Q: What chemical problem does a binder face on this site of the TfoX/Sxy family DNA transformation protein from Vibrio parahaemolyticus?

A: The surface is mostly helical and mixes aromatic and aliphatic side chains with charged ones. A binder has to cover the greasy parts closely without stranding polar groups away from water. The structures and outcomes here are all computed, with each effect inferred by comparing predicted interfaces, and none is measured.

Q: These are the starting sequences.

Target: MSSNVPDYVLTLLSSFGDITHRTMFGGRGIFCKGVFFAYYINETLYLRAGRDGGAQFKLMGLQCYRAANKNGLSKTRLYPVPQAWLWEPSKLFLDEVKKSLEEATRSQSDRYRHKKNPQRVRDLANMTLTKERMLKTVGILSVSELISSGPALSFVLLSQSYSNLSYRLLYELEGAINNNYWSVVSVERRKELVSELEVLNSIAAKGDVRQAQTEAYQAAHN

Binder, an 84-residue minibinder: MSEAEEFKREYERALSSQEKPPPMLEFFRRMVANAGDDAKSGLINPRNLARNLRRHIEKAPEEDKPELRRLLRVVEELDRRLRR

Here is the predicted structure of the unmutated complex.
């Protein structure tokens, strides 16, 4: 049962439910009640992103685990956690595990029960195959993740990989999430989105994440 | 402090930790010490922790079993209280 995953890791994760694990691509895939939520490789636990798409990891600038495939390395929904959390877990870590399990369970149920509903980003209002592919390159792989990230964070992530993006895309993302054409996004909502974007960009541009987050918090609460 | 700032701080503190994984007995002591607060916050299920303790007791060194059984009793009582 636990050949390559340390006993304390399995014991910790079993506090959330019945844990199984098996070989996956050179590491160990970890499942709770048959739902994949974590991956253990090279003494590192990677946690499948929760409903917010791994927002806290992304804001820190952490890179997702990249899986090898025929075409090179593919981005995943898996983010690393520090080893010390595996034997002395913070409440923040425990909360991330809970979010991961909830989203993994929800995503599996939604896929099974809602095959006839839009399951792909490209099927949302204002979205295209090209925009879906762009979102995938920045780690937004599903409608659920797009909704959880929201339009401003999604746009910031895209801006890190693509130059000269217009604010129309920002409004298109807002409309996609709310099932509206981008042009019906109100002037006041557009102002809110741009303000949120500016705060997130300030966080992303600074080298000291702690200092940038402090400044964003103070600006948002003036 | 913001949630994002606290997350980053705790993440970075954990990365810089010089601690090594404790023996399993000490690991369980730490888990049980926090179990009341974590269970009340909905972050763990004490029934699962008790199950984990029972499983470990079966394979633990004999010298560890008395303390592990004490920890198990603490968790079992916590589970009973929270189910009421």
């Amino acid at each position: 049962m636990s050949s390559n995953v340390p006993d304390y890791v399995l014991t910790l994760l079993s506090s959330f439910g019945d844990i199984t694990h098996r070989t996956m691509f050179g590491g160990r895939g970890i499942f709770c009640k048959g739902v994949f939520f974590a991956y253990y490789i090279n003494e590192t636990l990677y946690l499948r992103a929760g409903r917010d798409g791994g927002a806290q990891f992304k804001l820190m600038g952490l890179q997702c685990y990249r899986a090898a495939n025929k075409n090179g390395l593919s981005k995943t929904r898996l983010y690393p956690v520090p080893q010390a959390w595996l034997w002395e877990p913070s409440k923040l870590f425990l909360d991330e595990v809970k979010k991961s399990l909830e989203e993994a369970t929800r995503s599996q149920s939604d896929r099974y029960r809602h095959k006839k509903n839009p399951q792909r980003v490209r099927d949302l209002a204002n979205m295209t195959l090209t925009k879906e592919r762009m979102l995938k390159t920045v780690g937004i792989l599903s409608v659920s993740e797009l909704i959880s990230s929201g339009p401003a964070l999604s746009f910031v992530l895209l801006s890190q990989s693509y130059s000269n993006l217009s604010y129309r895309l920002l409004y298109e993302l807002e409309g996609a999430i709310n099932n509206n054409y981008w042009s019906v996004v109100s002037v006041e909502r557009r102002k809110e989105l741009v303000s949120e974007l500016e705060v997130l960009n300030s966080i992303a541009a600074k080298g000291d994440v702690r200092q940038a987050q402090t400044e964003a918090y103070q600006a948002a609460h003036n | 402090m913001s949630e994002a700032e606290e997350f980053k701080r705790e993440y970075e503190r954990a990365l810089s930790s010089q601690e090594k994984p404790p023996p399993m007995l000490e690991f369980f002591r730490r888990m049980v010490a926090n179990a009341g607060d974590d269970a009340k916050s909905g972050l763990i299920n004490p029934r699962n922790l008790a199950r984990n303790l029972r499983r470990h007791i079966e394979k633990a060194p004999e010298e560890d079993k008395p303390e592990l059984r004490r920890l198990l009793r603490v968790v079992e009582e916590l589970d009973r209280r929270l189910r009421r």

Each candidate mutates the working design, the best binder so far, and is compared with it. What happens with F7M?

A: Phe7, in the binder's first helix, lies against the target's Gln56, Phe57, Met60, Trp85 and Glu96. The mutation is predicted to weaken binding sharply. No reliable bound arrangement emerges, so there are no new contacts to inspect. Methionine is hydrophobic too, but a flexible chain probably cannot stand in for a broad, flat ring here.

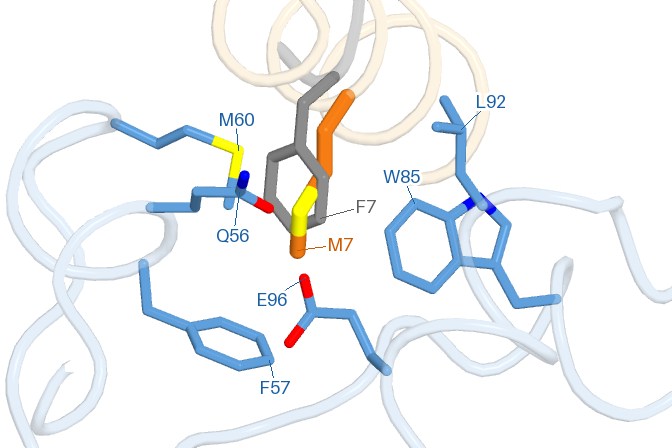
F7M is shown near target Gln56, Phe57, Met60, Trp85, Leu92 and Glu96, with the old side chain gray, the new one orange and the target's residues blue. Each close-up shows one of several predicted models, with close polar atoms joined by dashes; the description keeps to bonds found in a majority of the models.

Q: What about Y11L, a turn along the same helix?

A: The binder's Tyr11 touches target Phe57, Met60, Leu62, Pro80, Val81, Pro82 and Trp85, and hydrogen bonds to the backbone of Pro80. Leucine is predicted to weaken binding greatly, and the complex cannot be modelled with confidence. It has neither the reach of tyrosine nor its hydroxyl, and either loss could matter.

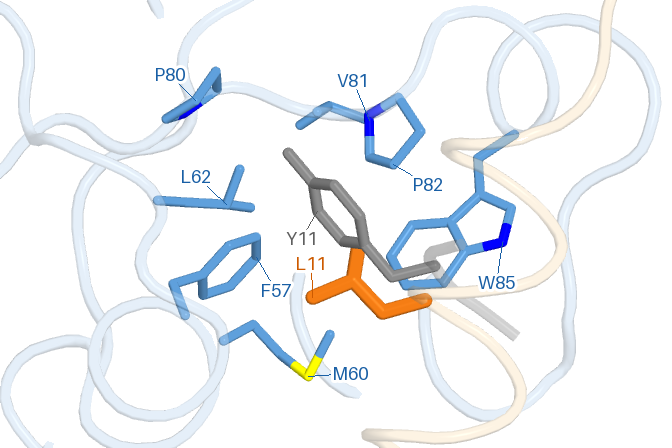
Y11L is shown with target Phe57, Met60, Leu62, Pro80, Val81, Pro82 and Trp85.

Q: How does K20Y fare?

A: Lys20, in the loop after the binder's first helix, only grazes target Trp87. Predicted binding is far weaker with tyrosine, and the binder's placement becomes uncertain. So slight an original contact does not explain so large a loss.

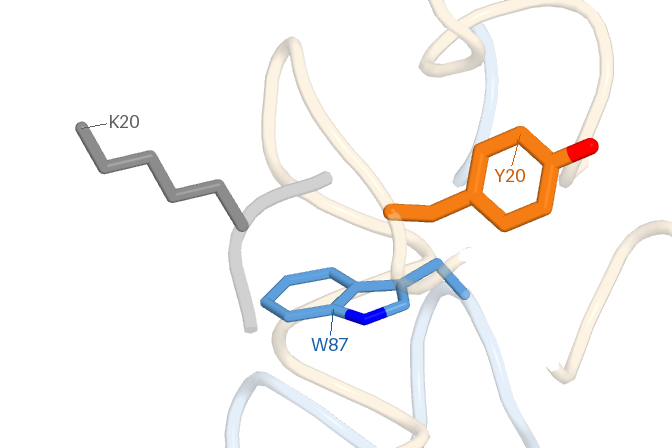
K20Y is shown near target Trp87, with the variant laid onto the earlier design's pose.

Q: And E5I?

A: Glu5, early in the binder's first helix, has no lasting contact with the target. Predicted binding stays about the same. The isoleucine meets target Ile203, and the binder's Met1 now touches target Val199, but these peripheral contacts apparently add little. The starting sequence remains the working design.

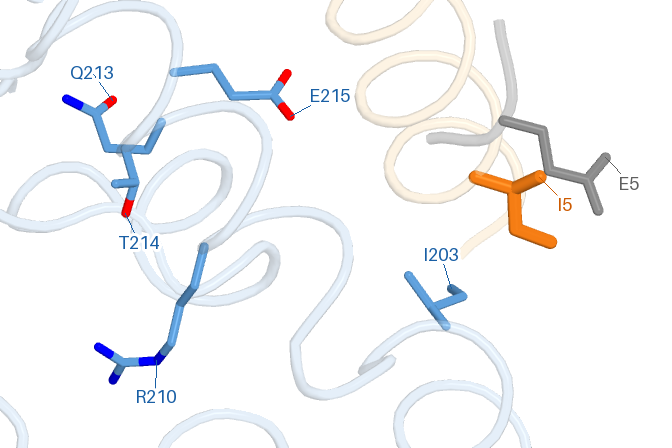
E5I is shown with target Ile203, Arg210, Gln213, Thr214 and Glu215.

Q: Suppose the candidate is Y11L/D38L.

A: This replaces the binder's Tyr11, with its packing and its bond to target Pro80, along with Asp38 in the second helix, which forms a salt bridge with target Lys91. The pair is predicted to weaken binding severely, leaving no dependable pose. Y11L does that alone, so the result says little about the salt bridge.

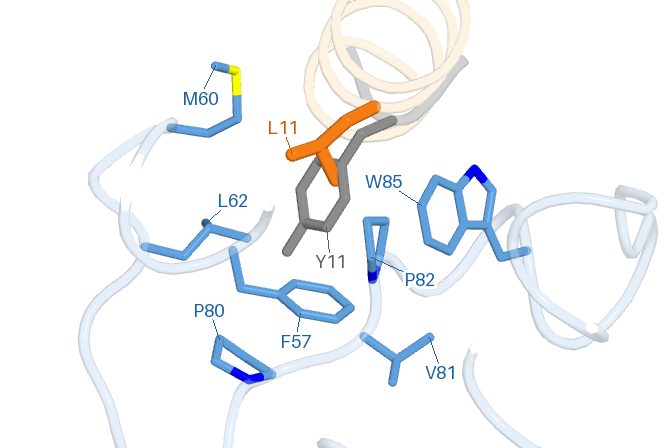
The Y11L mutation of this pair is shown with target Phe57, Met60, Leu62, Pro80, Val81, Pro82 and Trp85.

Q: What does E6M do?

A: Glu6 in the binder's first helix rests on target Leu92. The swap makes no appreciable difference to predicted binding. Methionine only brushes Leu92, so a greasier side chain seems to find nothing extra to bury.

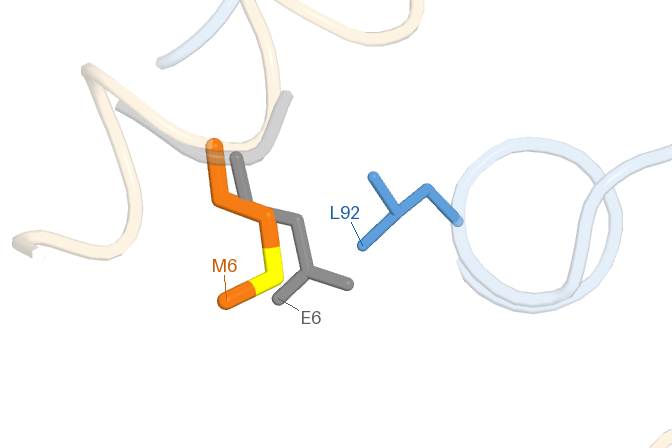
E6M is shown beside target Leu92.

Q: And R9S, in the same helix?

A: The binder's Arg9 makes no consistent contact with the target. With serine, binding is predicted to be essentially unchanged. Serine makes no steady contact either, suggesting that the interface needs neither length nor charge here.

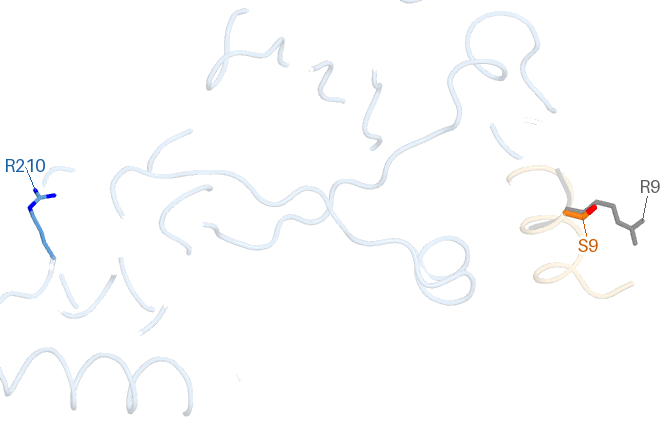
R9S is shown with target Arg210.

Q: What comes of F27M?

A: Phe27, in the binder's second helix, sits against target Thr11, Leu12 and Trp87. This mutation is predicted to strengthen binding, and the candidate becomes the working design. Methionine keeps Leu12 and Trp87 and trades Thr11 for Tyr8, while the binder's Met31 moves from target Leu12 to Thr11. The gain comes despite losing a backbone hydrogen bond between binder Asn45 and target Ser15 and a salt bridge between binder Arg51 and target Asp18. A less bulky side chain may let the helix settle better.

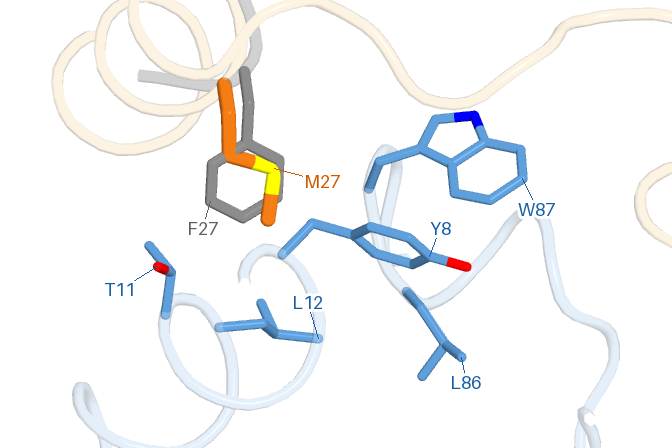
F27M is shown with target Tyr8, Thr11, Leu12, Leu86 and Trp87.

Q: How about K20H?

A: The binder's Lys20 still just skims target Trp87. Histidine is predicted to weaken binding. It touches Trp87 just as lightly, and the binder even gains contacts to target Ser15 through Ile44 and the Asn45 backbone, so the contacts do not account for the loss. Since both rings tried here do worse than lysine, the loop itself may prefer a flexible, charged residue.

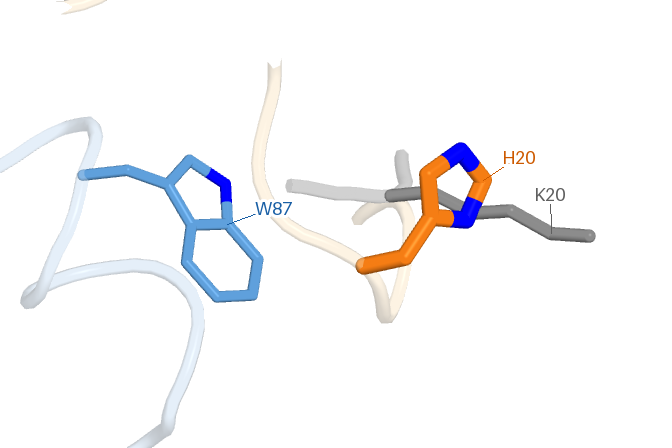
K20H is shown near target Trp87, with the old binder laid onto the new pose.

Q: What happens with L43I/I44M?

A: Both lie in the loop between the binder's second and third helices. Leu43 contacts target Leu94, Asp95 and Lys98, and Ile44 contacts target Phe16. Together the mutations are predicted to strengthen binding, and both join Met27 in the working design.

Ile43 now reaches target Phe16 and Val97 while keeping Leu94 and Lys98, and Met44 lies on target Ser15. The binder's Ser41 backbone gains a hydrogen bond to Lys98, and its Asn45 regains the backbone bond to Ser15, though its Asn52 stops packing against target Thr11. The loop seems to fit this hydrophobic patch better, but neither mutation can be credited separately.

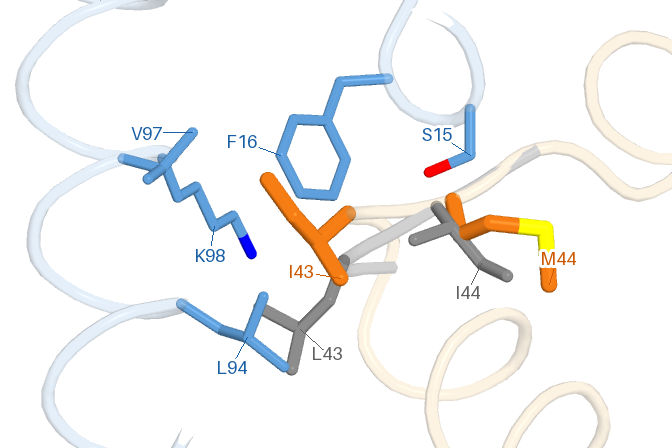
L43I/I44M is shown with target Ser15, Phe16, Leu94, Val97 and Lys98, with the old binder laid onto the new pose.

Q: What is the effect of A14S/K59E?

A: Ala14 in the binder's first helix nestles against target Pro82 and Trp85, and Lys59 in its third helix pairs with target Asp7. A large drop in binding is predicted, with no trustworthy model of the complex. Serine brings a hydroxyl to a nonpolar contact, and glutamate could turn attraction into repulsion. Either or both may be responsible.

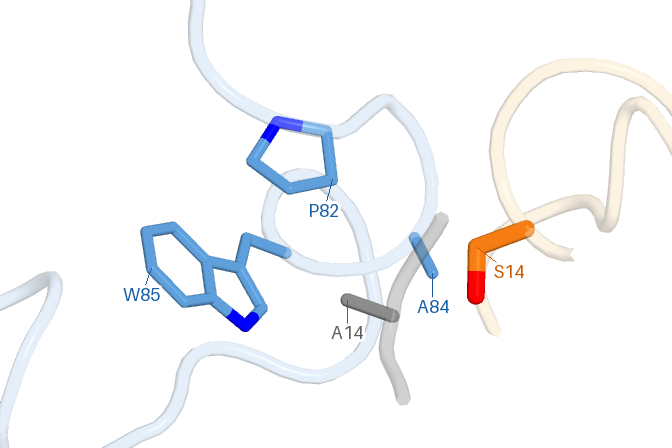
A14S is shown with target Pro82, Ala84 and Trp85, with the variant laid onto the earlier design's pose.

Q: And F7H?

A: In the working design, the binder's Phe7 touches target Gln56, Phe57, Met60, Trp85, Leu92 and Glu96. Histidine is predicted to weaken binding substantially. The binder shifts, putting His7 against target Leu12 and Trp87. Its Glu6 and Glu10 leave target Leu92, and its Tyr11 leaves target Phe57. Taken with the methionine result, this suggests that the pocket needs a ring that is both large and nonpolar.

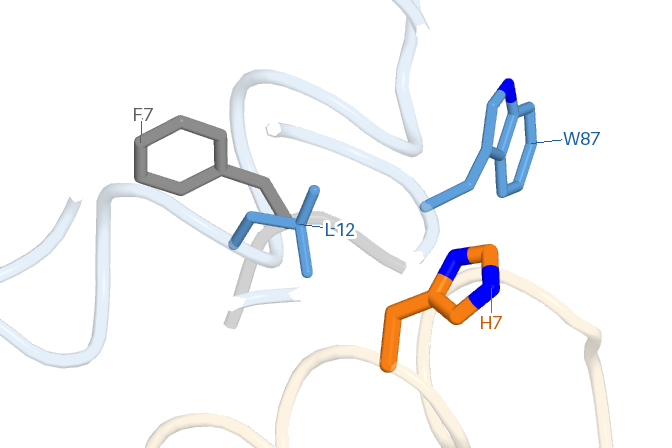
F7H is shown with target Leu12 and Trp87, with the old binder laid onto the new pose.

Q: Where does E10N/D37E lead?

A: Glu10 in the binder's first helix leans on target Leu92, while Asp37 in the second has no regular partner on the target. The prediction is for weaker binding. Asn10 keeps Leu92 and hydrogen bonds to target Trp85 and Ser90, and Glu37 forms a salt bridge with target Lys91. However, the binder loses the contacts of Phe7 with target Leu92 and Ile43 with target Val97, plus the Ser41 bond to target Lys98. The new polar links, which must compete with water, may not repay those losses. The two mutations' shares are unknown.

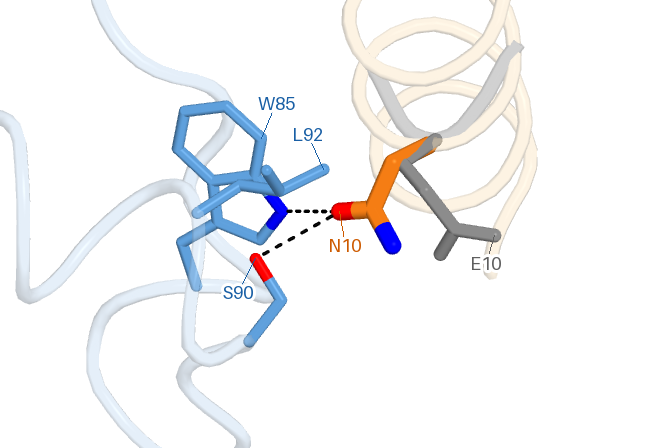
E10N is shown with target Trp85, Ser90 and Leu92.

Q: What about A4I/N52V?

A: Ala4 in the binder's first helix lightly touches target Gln56, Leu59 and Ile203. Asn52 in the third hydrogen bonds to the backbone of target Thr11. This candidate is predicted to weaken binding heavily, and it yields no credible pose. Isoleucine may crowd its neighbours, and valine's side chain cannot make the hydrogen bond, but the pairing leaves the cause open.

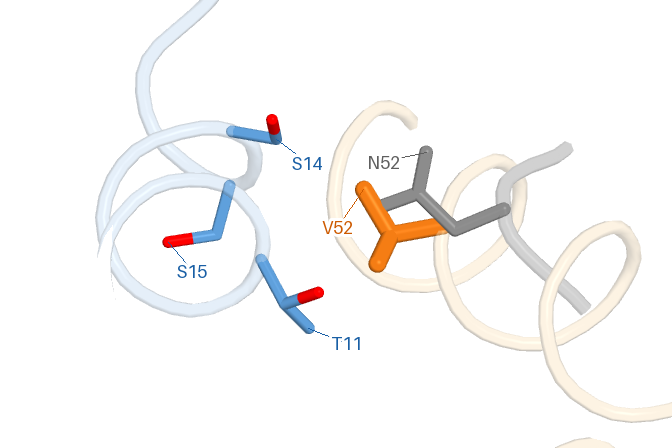
N52V is shown with target Thr11, Ser14 and Ser15.

Q: How does S41Y turn out?

A: Ser41, at the end of the binder's second helix, bonds through its backbone to target Lys98. Tyrosine there is expected to weaken binding. It makes only glancing contact with Lys98, and the binder's Ile43 loses target Val97 and Lys98, although its Asn48 gains a hydrogen bond to the backbone of target Ser15. The bulky ring probably unsettles the adjoining loop.

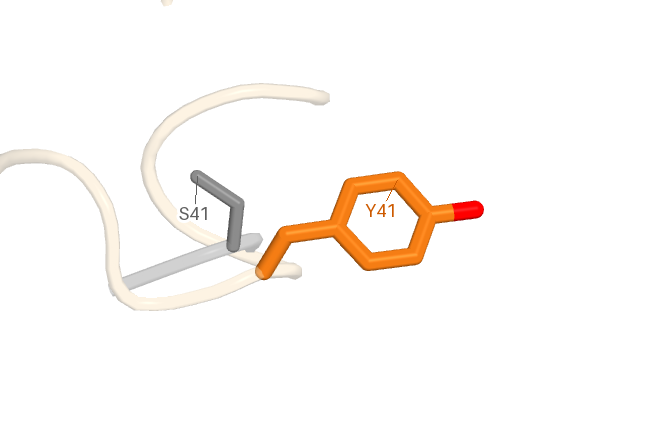
S41Y is shown with no target residue close enough to be drawn.

Q: And E12R?

A: Glu12 in the binder's first helix packs against target Val209. Reversing its charge is predicted to weaken binding by a wide margin. Arginine finds no stable contact, and the binder's Asn52 loses its bond to the backbone of target Thr11. The binder's Glu19 also comes close to the like-charged target Glu88. The contacts alone do not clearly explain the size of the effect.

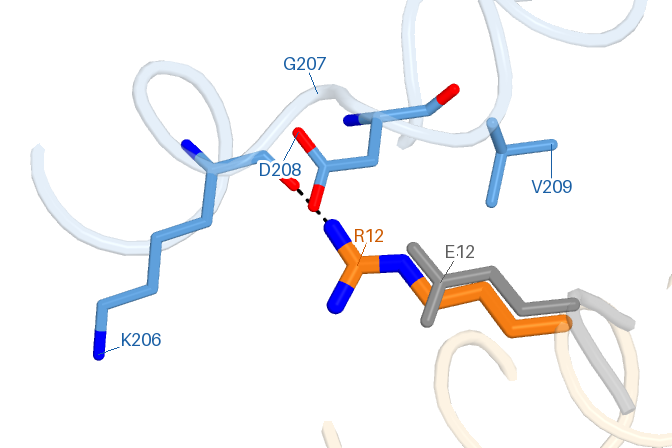
E12R is shown with target Lys206, Gly207, Asp208 and Val209.

Q: What does M27H do?

A: The binder's Met27 lies against target Tyr8, Leu12 and Trp87. Histidine is predicted to strengthen binding, so this candidate becomes the working design. His27 packs against Tyr8, Thr11 and Trp87 and hydrogen bonds to the backbone of Tyr8. Like methionine, it is smaller than the original phenylalanine and reaches Tyr8, and the added bond plausibly explains its further gain.

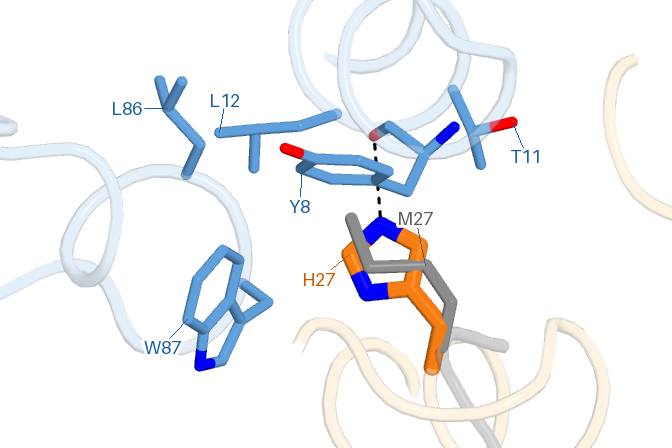
M27H is shown with target Tyr8, Thr11, Leu12, Leu86 and Trp87.

Q: Which design is best overall?

A: The one carrying F27H/L43I/I44M. It is predicted to bind far more strongly than the starting design, with a confidently modelled interface.

Its sequence: MSEAEEFKREYERALSSQEKPPPMLEHFRRMVANAGDDAKSGIMNPRNLARNLRRHIEKAPEEDKPELRRLLRVVEELDRRLRR

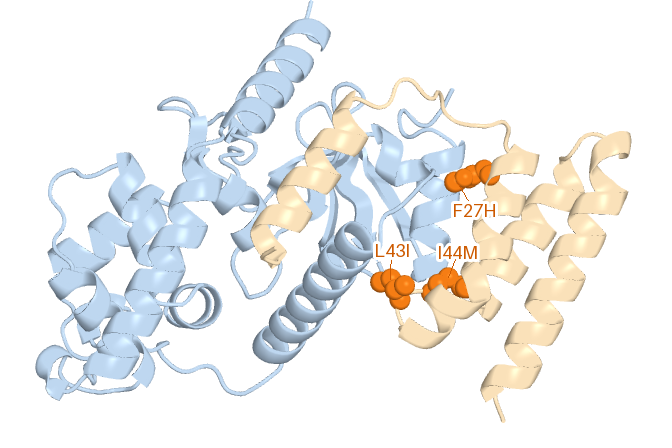
The whole final complex is shown with the target pale blue, the binder pale orange and the side chains that differ from the start as orange spheres.

Q: So what does this target want from a binder?

A: The predictions favor large aromatics on the binder's first helix: Phe7 against target Phe57, Met60 and Trp85, and Tyr11 beside it, bonded to the backbone of target Pro80. At binder position 27 they favor a compact side chain that packs near target Tyr8 and Trp87 and can hydrogen bond to the backbone, with histidine the best of those tried. In the binder's second loop they favor Ile43 and Met44 together, covering target Ser15, Phe16, Leu94 and Val97.

They argue against smaller or more polar replacements at binder positions 7 and 11, rings at 20, tyrosine at 41 and arginine at 12. Keeping the binder's Ala4, Ala14, Asn52 and Lys59 is prudent, though that evidence comes only from paired mutations. Binder positions 5, 6 and 9 tolerate the changes tried but gain nothing, and extra polar contacts appear to be a poor trade when nearby packing is lost.